# Tuning a minibinder against an EVE domain protein

The target was an EVE domain-containing protein from Actinomycetes, possibly one domain of a longer chain. Its binding site consisted mostly of loops, mixing hydrophobic side chains with several arginines.

Target sequence: MPRVDLRTLGAWVLTCNPAVTDLAALLSAGGPVTSWCVADNYRSALMAAAQPALLWVSGPGRPWARGFWGLGTVQGPAAATPGSRTLTARLALHLLPEPLPAAELAVLPGLEGVEVLRQPFMSNPSWLDRDQYRVVRSRLGVDPPPGAPPIG

Starting binder: METYDELAERFERQAAEVETLDEYRALVERFAPEAQRLARELGIQLPPAGGVPSEEEIEEYYNVFMARR

Predicted complex (target, then binder):
């Protein structure tokens, strides 16, 4: 099983379980997601500004499709969460106008090793390597450079 | 005491011995309560999957996992 390190990291994957997180509220807020709770582990210790980040929604696929719902960047090292054993990831992550569903990703060559697709007990944060991120990014249909909100 | 990440690694090792969807489902269903309990006891908001994954989720994970083998 490959371990995350900075040489192979393409993007962090922040995981959202809609049974725990009010995704409807998140989507209705309209602004970028600026923080996300992550486990305190060797992975979160690697988080640093400018690293790409994606938001993955888990769960049964209804009412929220499983898949990627957001794209952005890490804004700095993960910080201690007051009163908790978790850390808080600092983000500028924009929600996608349409999710990229897990079902579309699952049939693509080169994504067979993607943790969020194959591991029901994925870590938080999860991750993509550089090649996996390239494939996922090409399917998002989003031009990130100007910082404009994604459009369908 | 097993960490959440160690539980996930143990699941993956046992899943490598699985040969059918029924075996995979049984394995997922056996691990899910442990994962949920461990996340709660450690005060962390894991796992992303929540409770017991749905039948549709299990089949999707299985198909991707078997393609990896």
């Amino acid at each position: 099983m490959p371990r995350v390190d900075l040489r192979t990291l393409g993007a962090w994957v922040l995981t959202c379980n809609p049974a725990v997180t009010d995704l409807a509220a998140l989507l209705s807020a309209g602004g970028p997601v600026t923080s996300w709770c992550v486990a305190d582990n060797y992975r979160s210790a690697l988080m640093a500004a400018a690293q790409p980040a994606l938001l993955w929604v888990s769960g049964p696929g209804r009412p929220w499709a499983r898949g990627f719902w957001g794209l952005g960047t890490v804004q700095g090292p993960a910080a201690a969460t007051p009163g908790s054993r978790t850390l808080t990831a600092r983000l500028a992550l924009h929600l996608l106008p349409e999710p990229l569903p897990a079902a579309e990703l699952a049939v693509l060559p080169g994504l067979e090793g993607v943790e969020v697709l194959r591991q029901p007990f994925m870590s938080n944060p999860s991750w993509l390597d550089r090649d996996q991120y390239r494939v996922v990014r090409s399917r998002l249909g989003v031009d990130p450079p100007p910082g404009a909100p994604p459009i369908g | 005491m097993e960490t959440y990440d160690e539980l996930a690694e143990r699941f993956e090792r046992q899943a490598a011995e699985v040969e059918t969807l029924d075996e995979y489902r049984a394995l997922v269903e056996r691990f899910a309560p442990e994962a949920q309990r461990l996340a709660r006891e450690l005060g962390i908001q894991l796992p992303p999957a929540g409770g017991v994954p749905s039948e549709e989720e299990i089949e999707e994970y299985y198909n991707v996992f078997m393609a990896r083998r």

The binder had 69 residues and three helices, with a long loop between the second and third. All three helices met the target stretch from L117 to S123, and the third also reached target G59 and R66. Every structure and outcome here is a computed prediction, untested by experiment.

Each mutant was made from the running best and compared with it. Its changes were carried forward only if it came out ahead.

## Mutant 1: positions 35 and 61

Changing A to F at position 35 and Y to F at position 61 was predicted to make the binder bind more strongly. On helix 2, F35 offered target F121 an aromatic ring in place of a methyl group. On helix 3, F61 gave up the tyrosine's hydrogen bond to target R66 but still lay against target L117 through P120. Fuller hydrophobic packing may explain the gain, though neither change was tested alone. Both entered the running best.

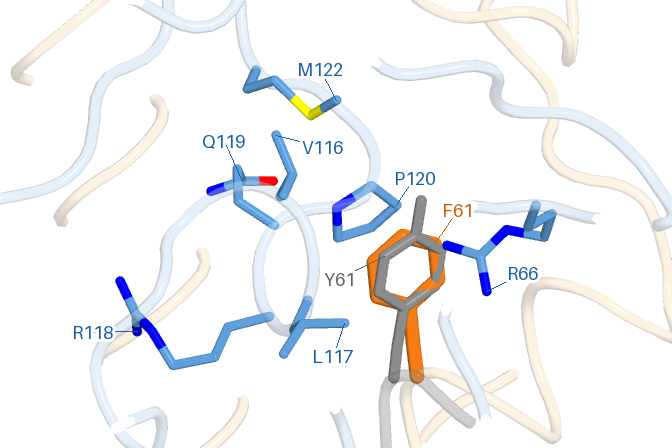
Y to F at position 61 near target R66 and L117 to P120, with the old side chain gray, the new one orange and target residues blue. The close-ups each come from a single predicted structure, whose polar contacts are dashed; some don't hold up in repeat predictions, and the text doesn't count them.

## Mutant 2: positions 40 and 56

For predicted binding, changing R to E at position 40 and E to I at position 56 was harmful. Binder residue 40 only grazed target R85 either way, while I56 settled against target P60. Elsewhere, binder F11 and E12 lost contacts with target Q119, which may have outweighed the new packing.

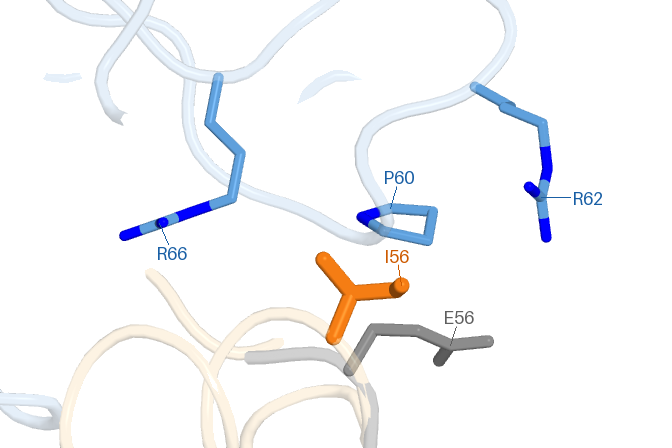
E to I at position 56, with target P60, R62 and R66.

## Mutant 3: positions 12 and 42

According to the structural model, changing E to W at position 12 and L to Y at position 42 greatly decreased binding. Binder E12 had made a salt bridge to target R118 and a hydrogen bond to Q119. Tryptophan replaced these with packing against target M1 and R118, while the new tyrosine leaned on target R85. Aromatic bulk was apparently a poor substitute for those polar links.

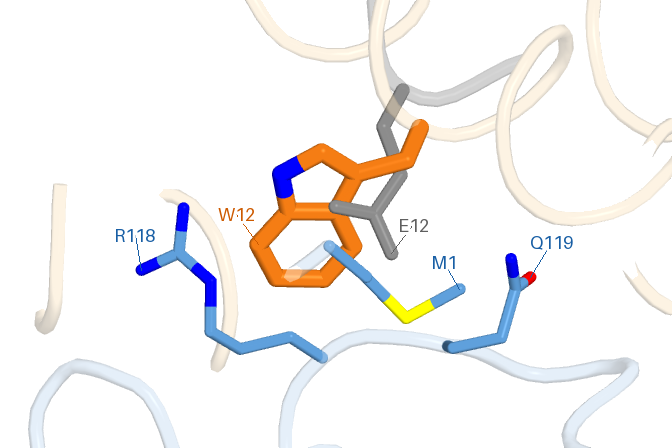
E to W at position 12, with target M1, R118 and Q119.

## Mutant 4: positions 8 and 67

What changing A to L at position 8 and A to R at position 67 did to predicted binding was strengthen it. Binder A8 had hardly reached target Q119, whereas leucine spanned Q119, F121 and M122. At position 67, previously without a steady partner, arginine donated a hydrogen bond to the backbone of target A106. Either longer side chain could have helped, and both joined the running best.

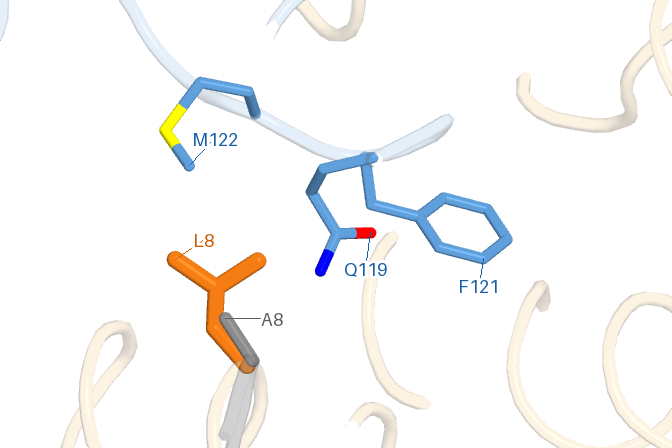
A to L at position 8, with target Q119, F121 and M122.

## Mutant 5: positions 35 and 57

With F changed to M at position 35 and E to Q at position 57, modelled binding appeared sharply diminished. Binder M35 still touched target F121, but without a ring. Q57 kept the hydrogen bond to the backbone of target G59 while losing its packing there. Removing a negative charge near the target's arginines may also have hurt.

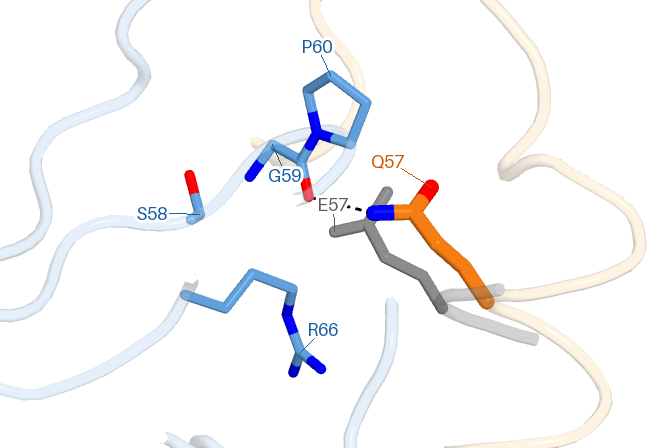
E to Q at position 57, with target S58, G59, P60 and R66.

## Mutant 6: positions 35 and 67

For the mutant reverting F to A at position 35 and R to A at position 67, the computed verdict was an impaired binder. A35 offered target F121 less surface, and A67 could not hydrogen-bond to target A106. Binder F31 regained contact with F121, evidently without making up the difference.

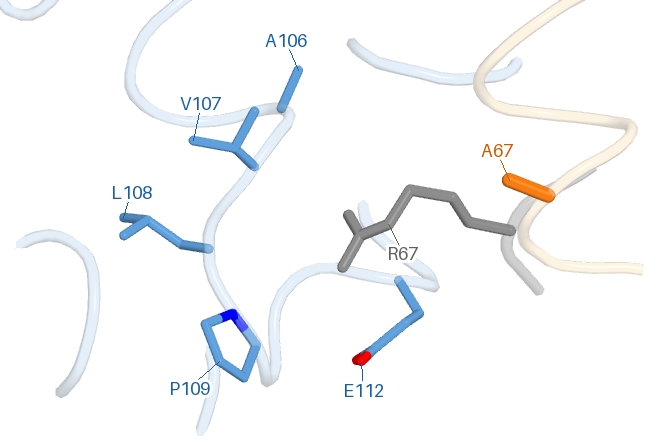
R to A at position 67, with target A106 to P109 and E112.

## Mutant 7: positions 53 and 56

Changing P to E at position 53 and E to R at position 56 was predicted to make the binder bind far less strongly. Binder P53 had rested on target F121, and E56 had formed a salt bridge with target R62. The mutant could not be placed reliably, so its contacts are unknown. Losing a rigid loop residue and setting arginine against arginine are both plausible causes.

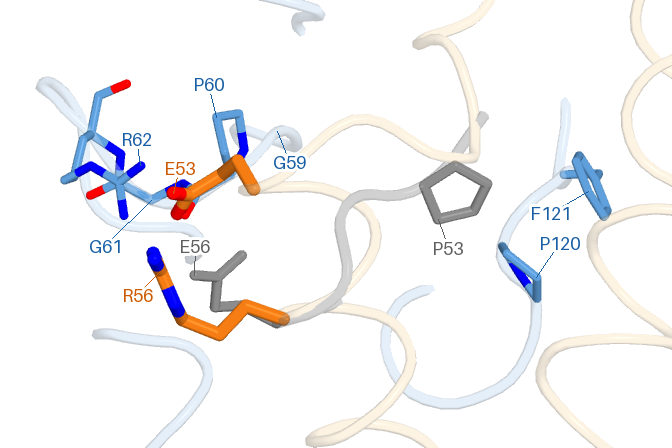
P to E at position 53 and E to R at position 56, overlaid on the earlier pose beside target P60, R62 and F121.

## Mutant 8: positions 4 and 68

For modelled binding, changing Y to V at position 4 and R to Y at position 68 was detrimental. Binder Y4 had hydrogen-bonded to the backbone of target F121 and touched S123. Valine, short and lacking a hydroxyl, did neither. Y68 exchanged an awkward proximity to positive target R118 for packing on target E112, so position 4 seems the likelier source of the loss.

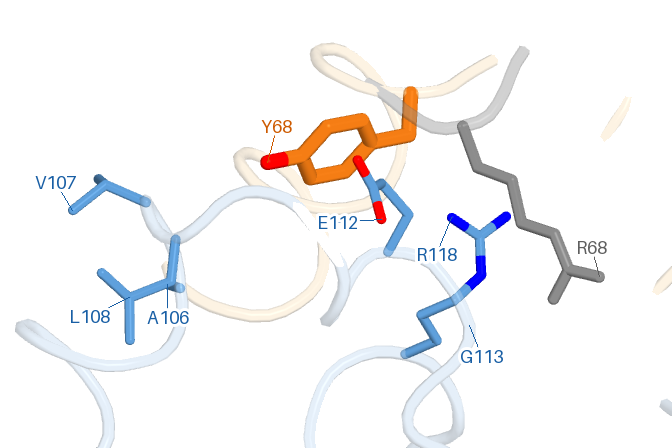
R to Y at position 68, with target A106, E112 and R118.

## Mutant 9: positions 12 and 68

According to the model, changing E to D at position 12 and R to H at position 68 increased binding. The shorter D12 kept its hydrogen bond to target Q119, though it lost contact with target M1 and the salt bridge to R118. H68 lay against target E112, and its arrival removed a positive charge close to R118. That relief may have outweighed the lost bridge. Both changes passed into the running best.

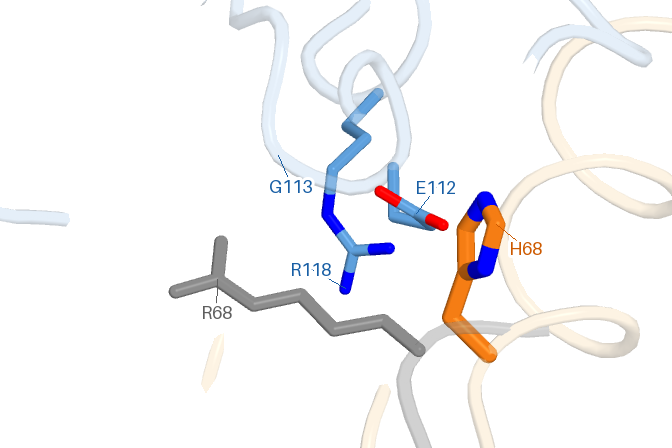
R to H at position 68, with target E112, G113 and R118.

## Mutant 10: positions 35 and 56

What changing F to V at position 35 and E to A at position 56 did to predicted binding was weaken it severely. The binder docked differently, with V35 against target P120 instead of F121. Alanine lost both the packing on target P60 and the salt bridge to R62. Weakening two separate anchors probably allowed the rearrangement.

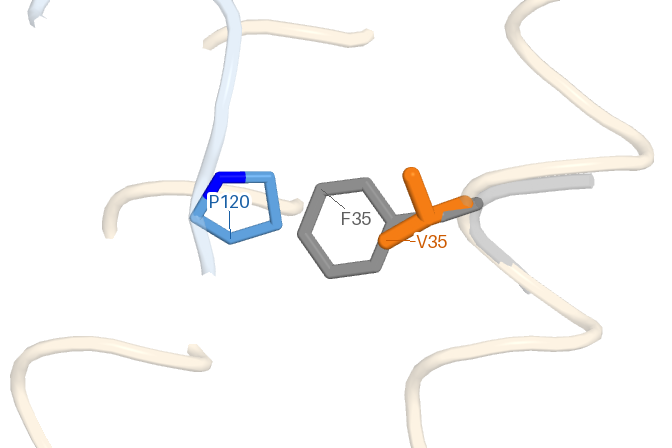
F to V at position 35 beside target P120, with the old binder overlaid on the new pose.

## Mutant 11: positions 4 and 43

With Y changed to D at position 4 and G to A at position 43, computed binding appeared much diminished. Aspartate, like valine before it, lost the tyrosine's hold on target F121 and S123. Binder A43 gained contact with target R85, and binder D5 paired with target R3, but these additions did not rescue the mutant.

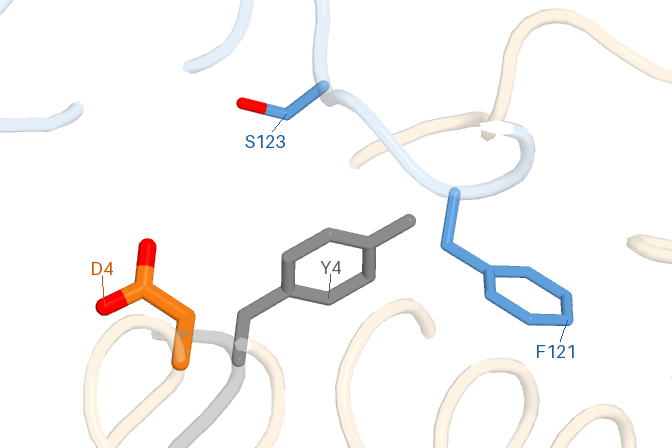
Y to D at position 4, with target F121 and S123.

## Mutant 12: positions 12 and 42

For the mutant changing D to Y at position 12 and L to Y at position 42, the predicted verdict was a badly impaired binder. Y12 still hydrogen-bonded to target Q119, and binder residue 42 stayed at the fringe of target R85 and T86. These local contacts explain little, though the binder's loop lost links to target N17 and F121.

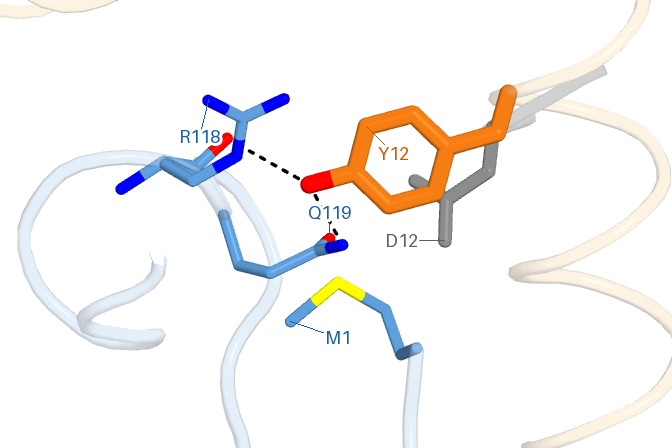
D to Y at position 12, with target M1, R118 and Q119.

## Mutant 13: positions 11 and 49

After changing F to I at position 11 and A to L at position 49, the binder was expected to bind much less strongly. Binder F11 had covered target Q119, P120 and F121, whereas isoleucine reached only F121. L49 merely brushed target N17 and V20. The binder shifted and lost backbone hydrogen bonds to target N17 and S58, suggesting that the broad ring had helped seat it.

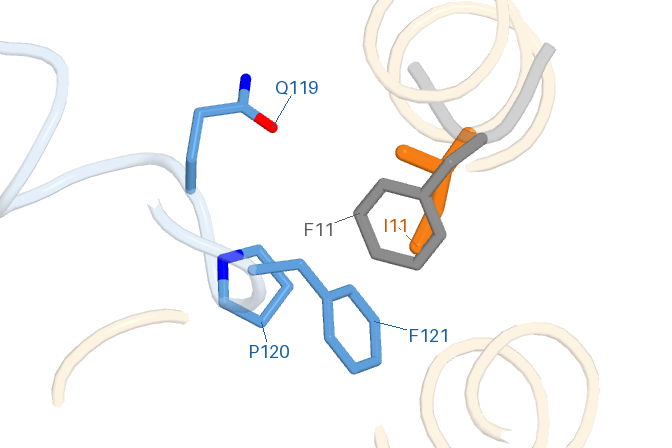
F to I at position 11, with target Q119, P120 and F121.

## Mutant 14: positions 12 and 45

For predicted binding, changing D to T at position 12 and Q to Y at position 45 was very harmful. T12 retained the hydrogen bond to target Q119, and Y45 the packing on target V20. The cost may instead lie in the missing negative charge, or in binder P47 and P48 parting from target F121.

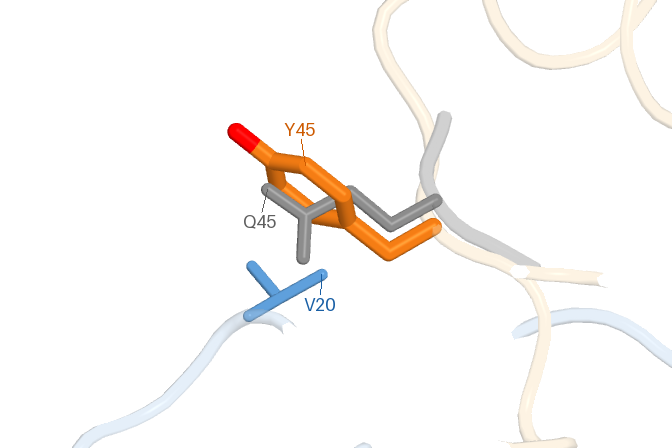
Q to Y at position 45, with target V20.

## Mutant 15: positions 12 and 57

According to the model, changing D to E at position 12 and E to Q at position 57 greatly decreased binding. Their respective hydrogen bonds to target Q119 and G59 survived, but Q57 leaned on target R66 instead of G59, and binder P48 and P53 left target F121. Both mutants carrying Q57 fared very poorly, hinting that the charge mattered, though neither isolated it.

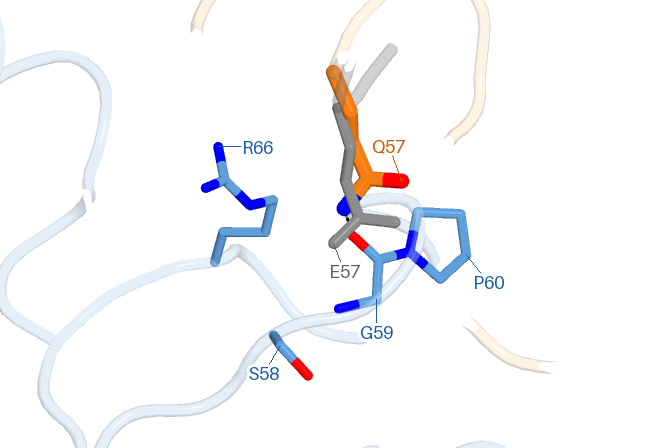
E to Q at position 57, with target S58, G59, P60 and R66.

## Mutant 16: positions 5 and 35

What changing D to E at position 5 and F to M at position 35 did to modelled binding was weaken it. Binder residue 5 lost only a faint contact with target Y42. M35 still met target F121, now joined by binder F31, but a flexible chain probably matched that flat ring less well than phenylalanine had.

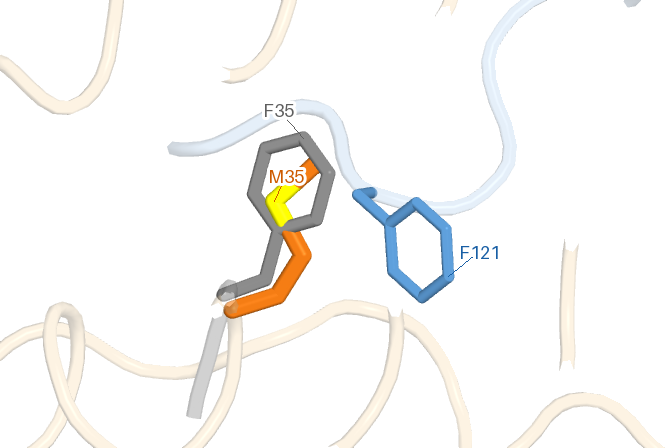
F to M at position 35, with target F121.

## Mutant 17: positions 43 and 61

With G changed to V at position 43 and F to I at position 61, predicted binding appeared diminished. V43 only skimmed target C37, S84 and T86. I61 held on to target R118 through P120 but lost R66 and L117, suggesting that this patch needed the reach of a ring.

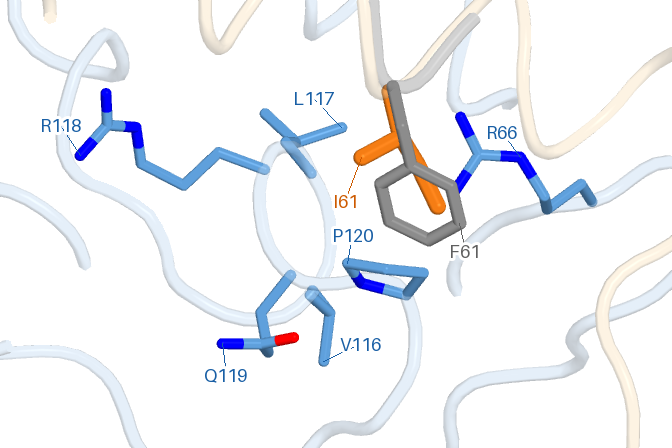
F to I at position 61, with target R66 and V116 to P120.

## Mutant 18: positions 12 and 56

For the mutant changing D to M at position 12 and E to D at position 56, the computed verdict was a greatly impaired binder. M12 touched target Q119 without the hydrogen bond. D56 kept its charge but lost target P60 and R62, probably because it was one carbon shorter. Binder L8 also slipped off target F121 and M122.

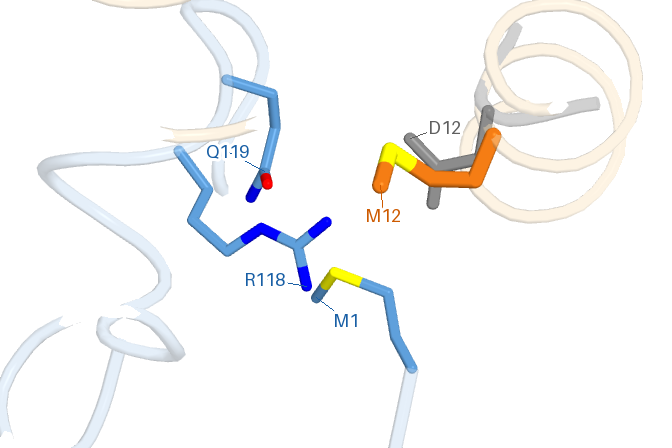
D to M at position 12, with target M1, R118 and Q119.

## The best design and what the target wants

Mutant 9 was the best overall, with a confidently modelled interface and far better predicted binding than the start. It carried A to L at position 8, E to D at 12, A to F at 35, Y to F at 61, A to R at 67 and R to H at 68.

Final binder: METYDELLERFDRQAAEVETLDEYRALVERFAPEFQRLARELGIQLPPAGGVPSEEEIEEFYNVFMRHR

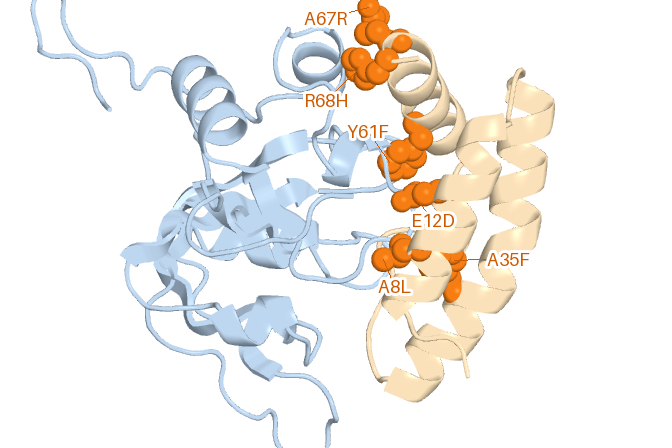
The final complex, with the target pale blue, the binder pale orange and side chains that differ from the start as orange spheres.

Because changes came in pairs, preferences at single positions remain inferences. Above all, the predictions favored enclosing target F121 and its neighbours in hydrophobic side chains: leucine at binder position 8, phenylalanines at 11, 35 and 61, and loop prolines at 47, 48 and 53. Tyrosine at 4 added a hydrogen bond to the F121 backbone, while the binder's loop backbone bonded to target N17 and S58.

Around that core, they favored acids of particular lengths: aspartate at 12 for target Q119, and glutamates at 56 and 57 for target R62 and G59. Binder E60, never varied, paired with target R66. Histidine at 68 suited the spot between target E112 and R118. The case for arginine at 67 was less clear, since it had no steady contact in the final model.

The predictions argued against stripping the rings from positions 4, 11, 35 or 61, neutralizing 56 or 57, shortening 56 or reversing its charge, and putting bulky residues at 12. Larger side chains at peripheral positions 42, 43, 45 and 49 appeared only in mutants predicted to bind less well.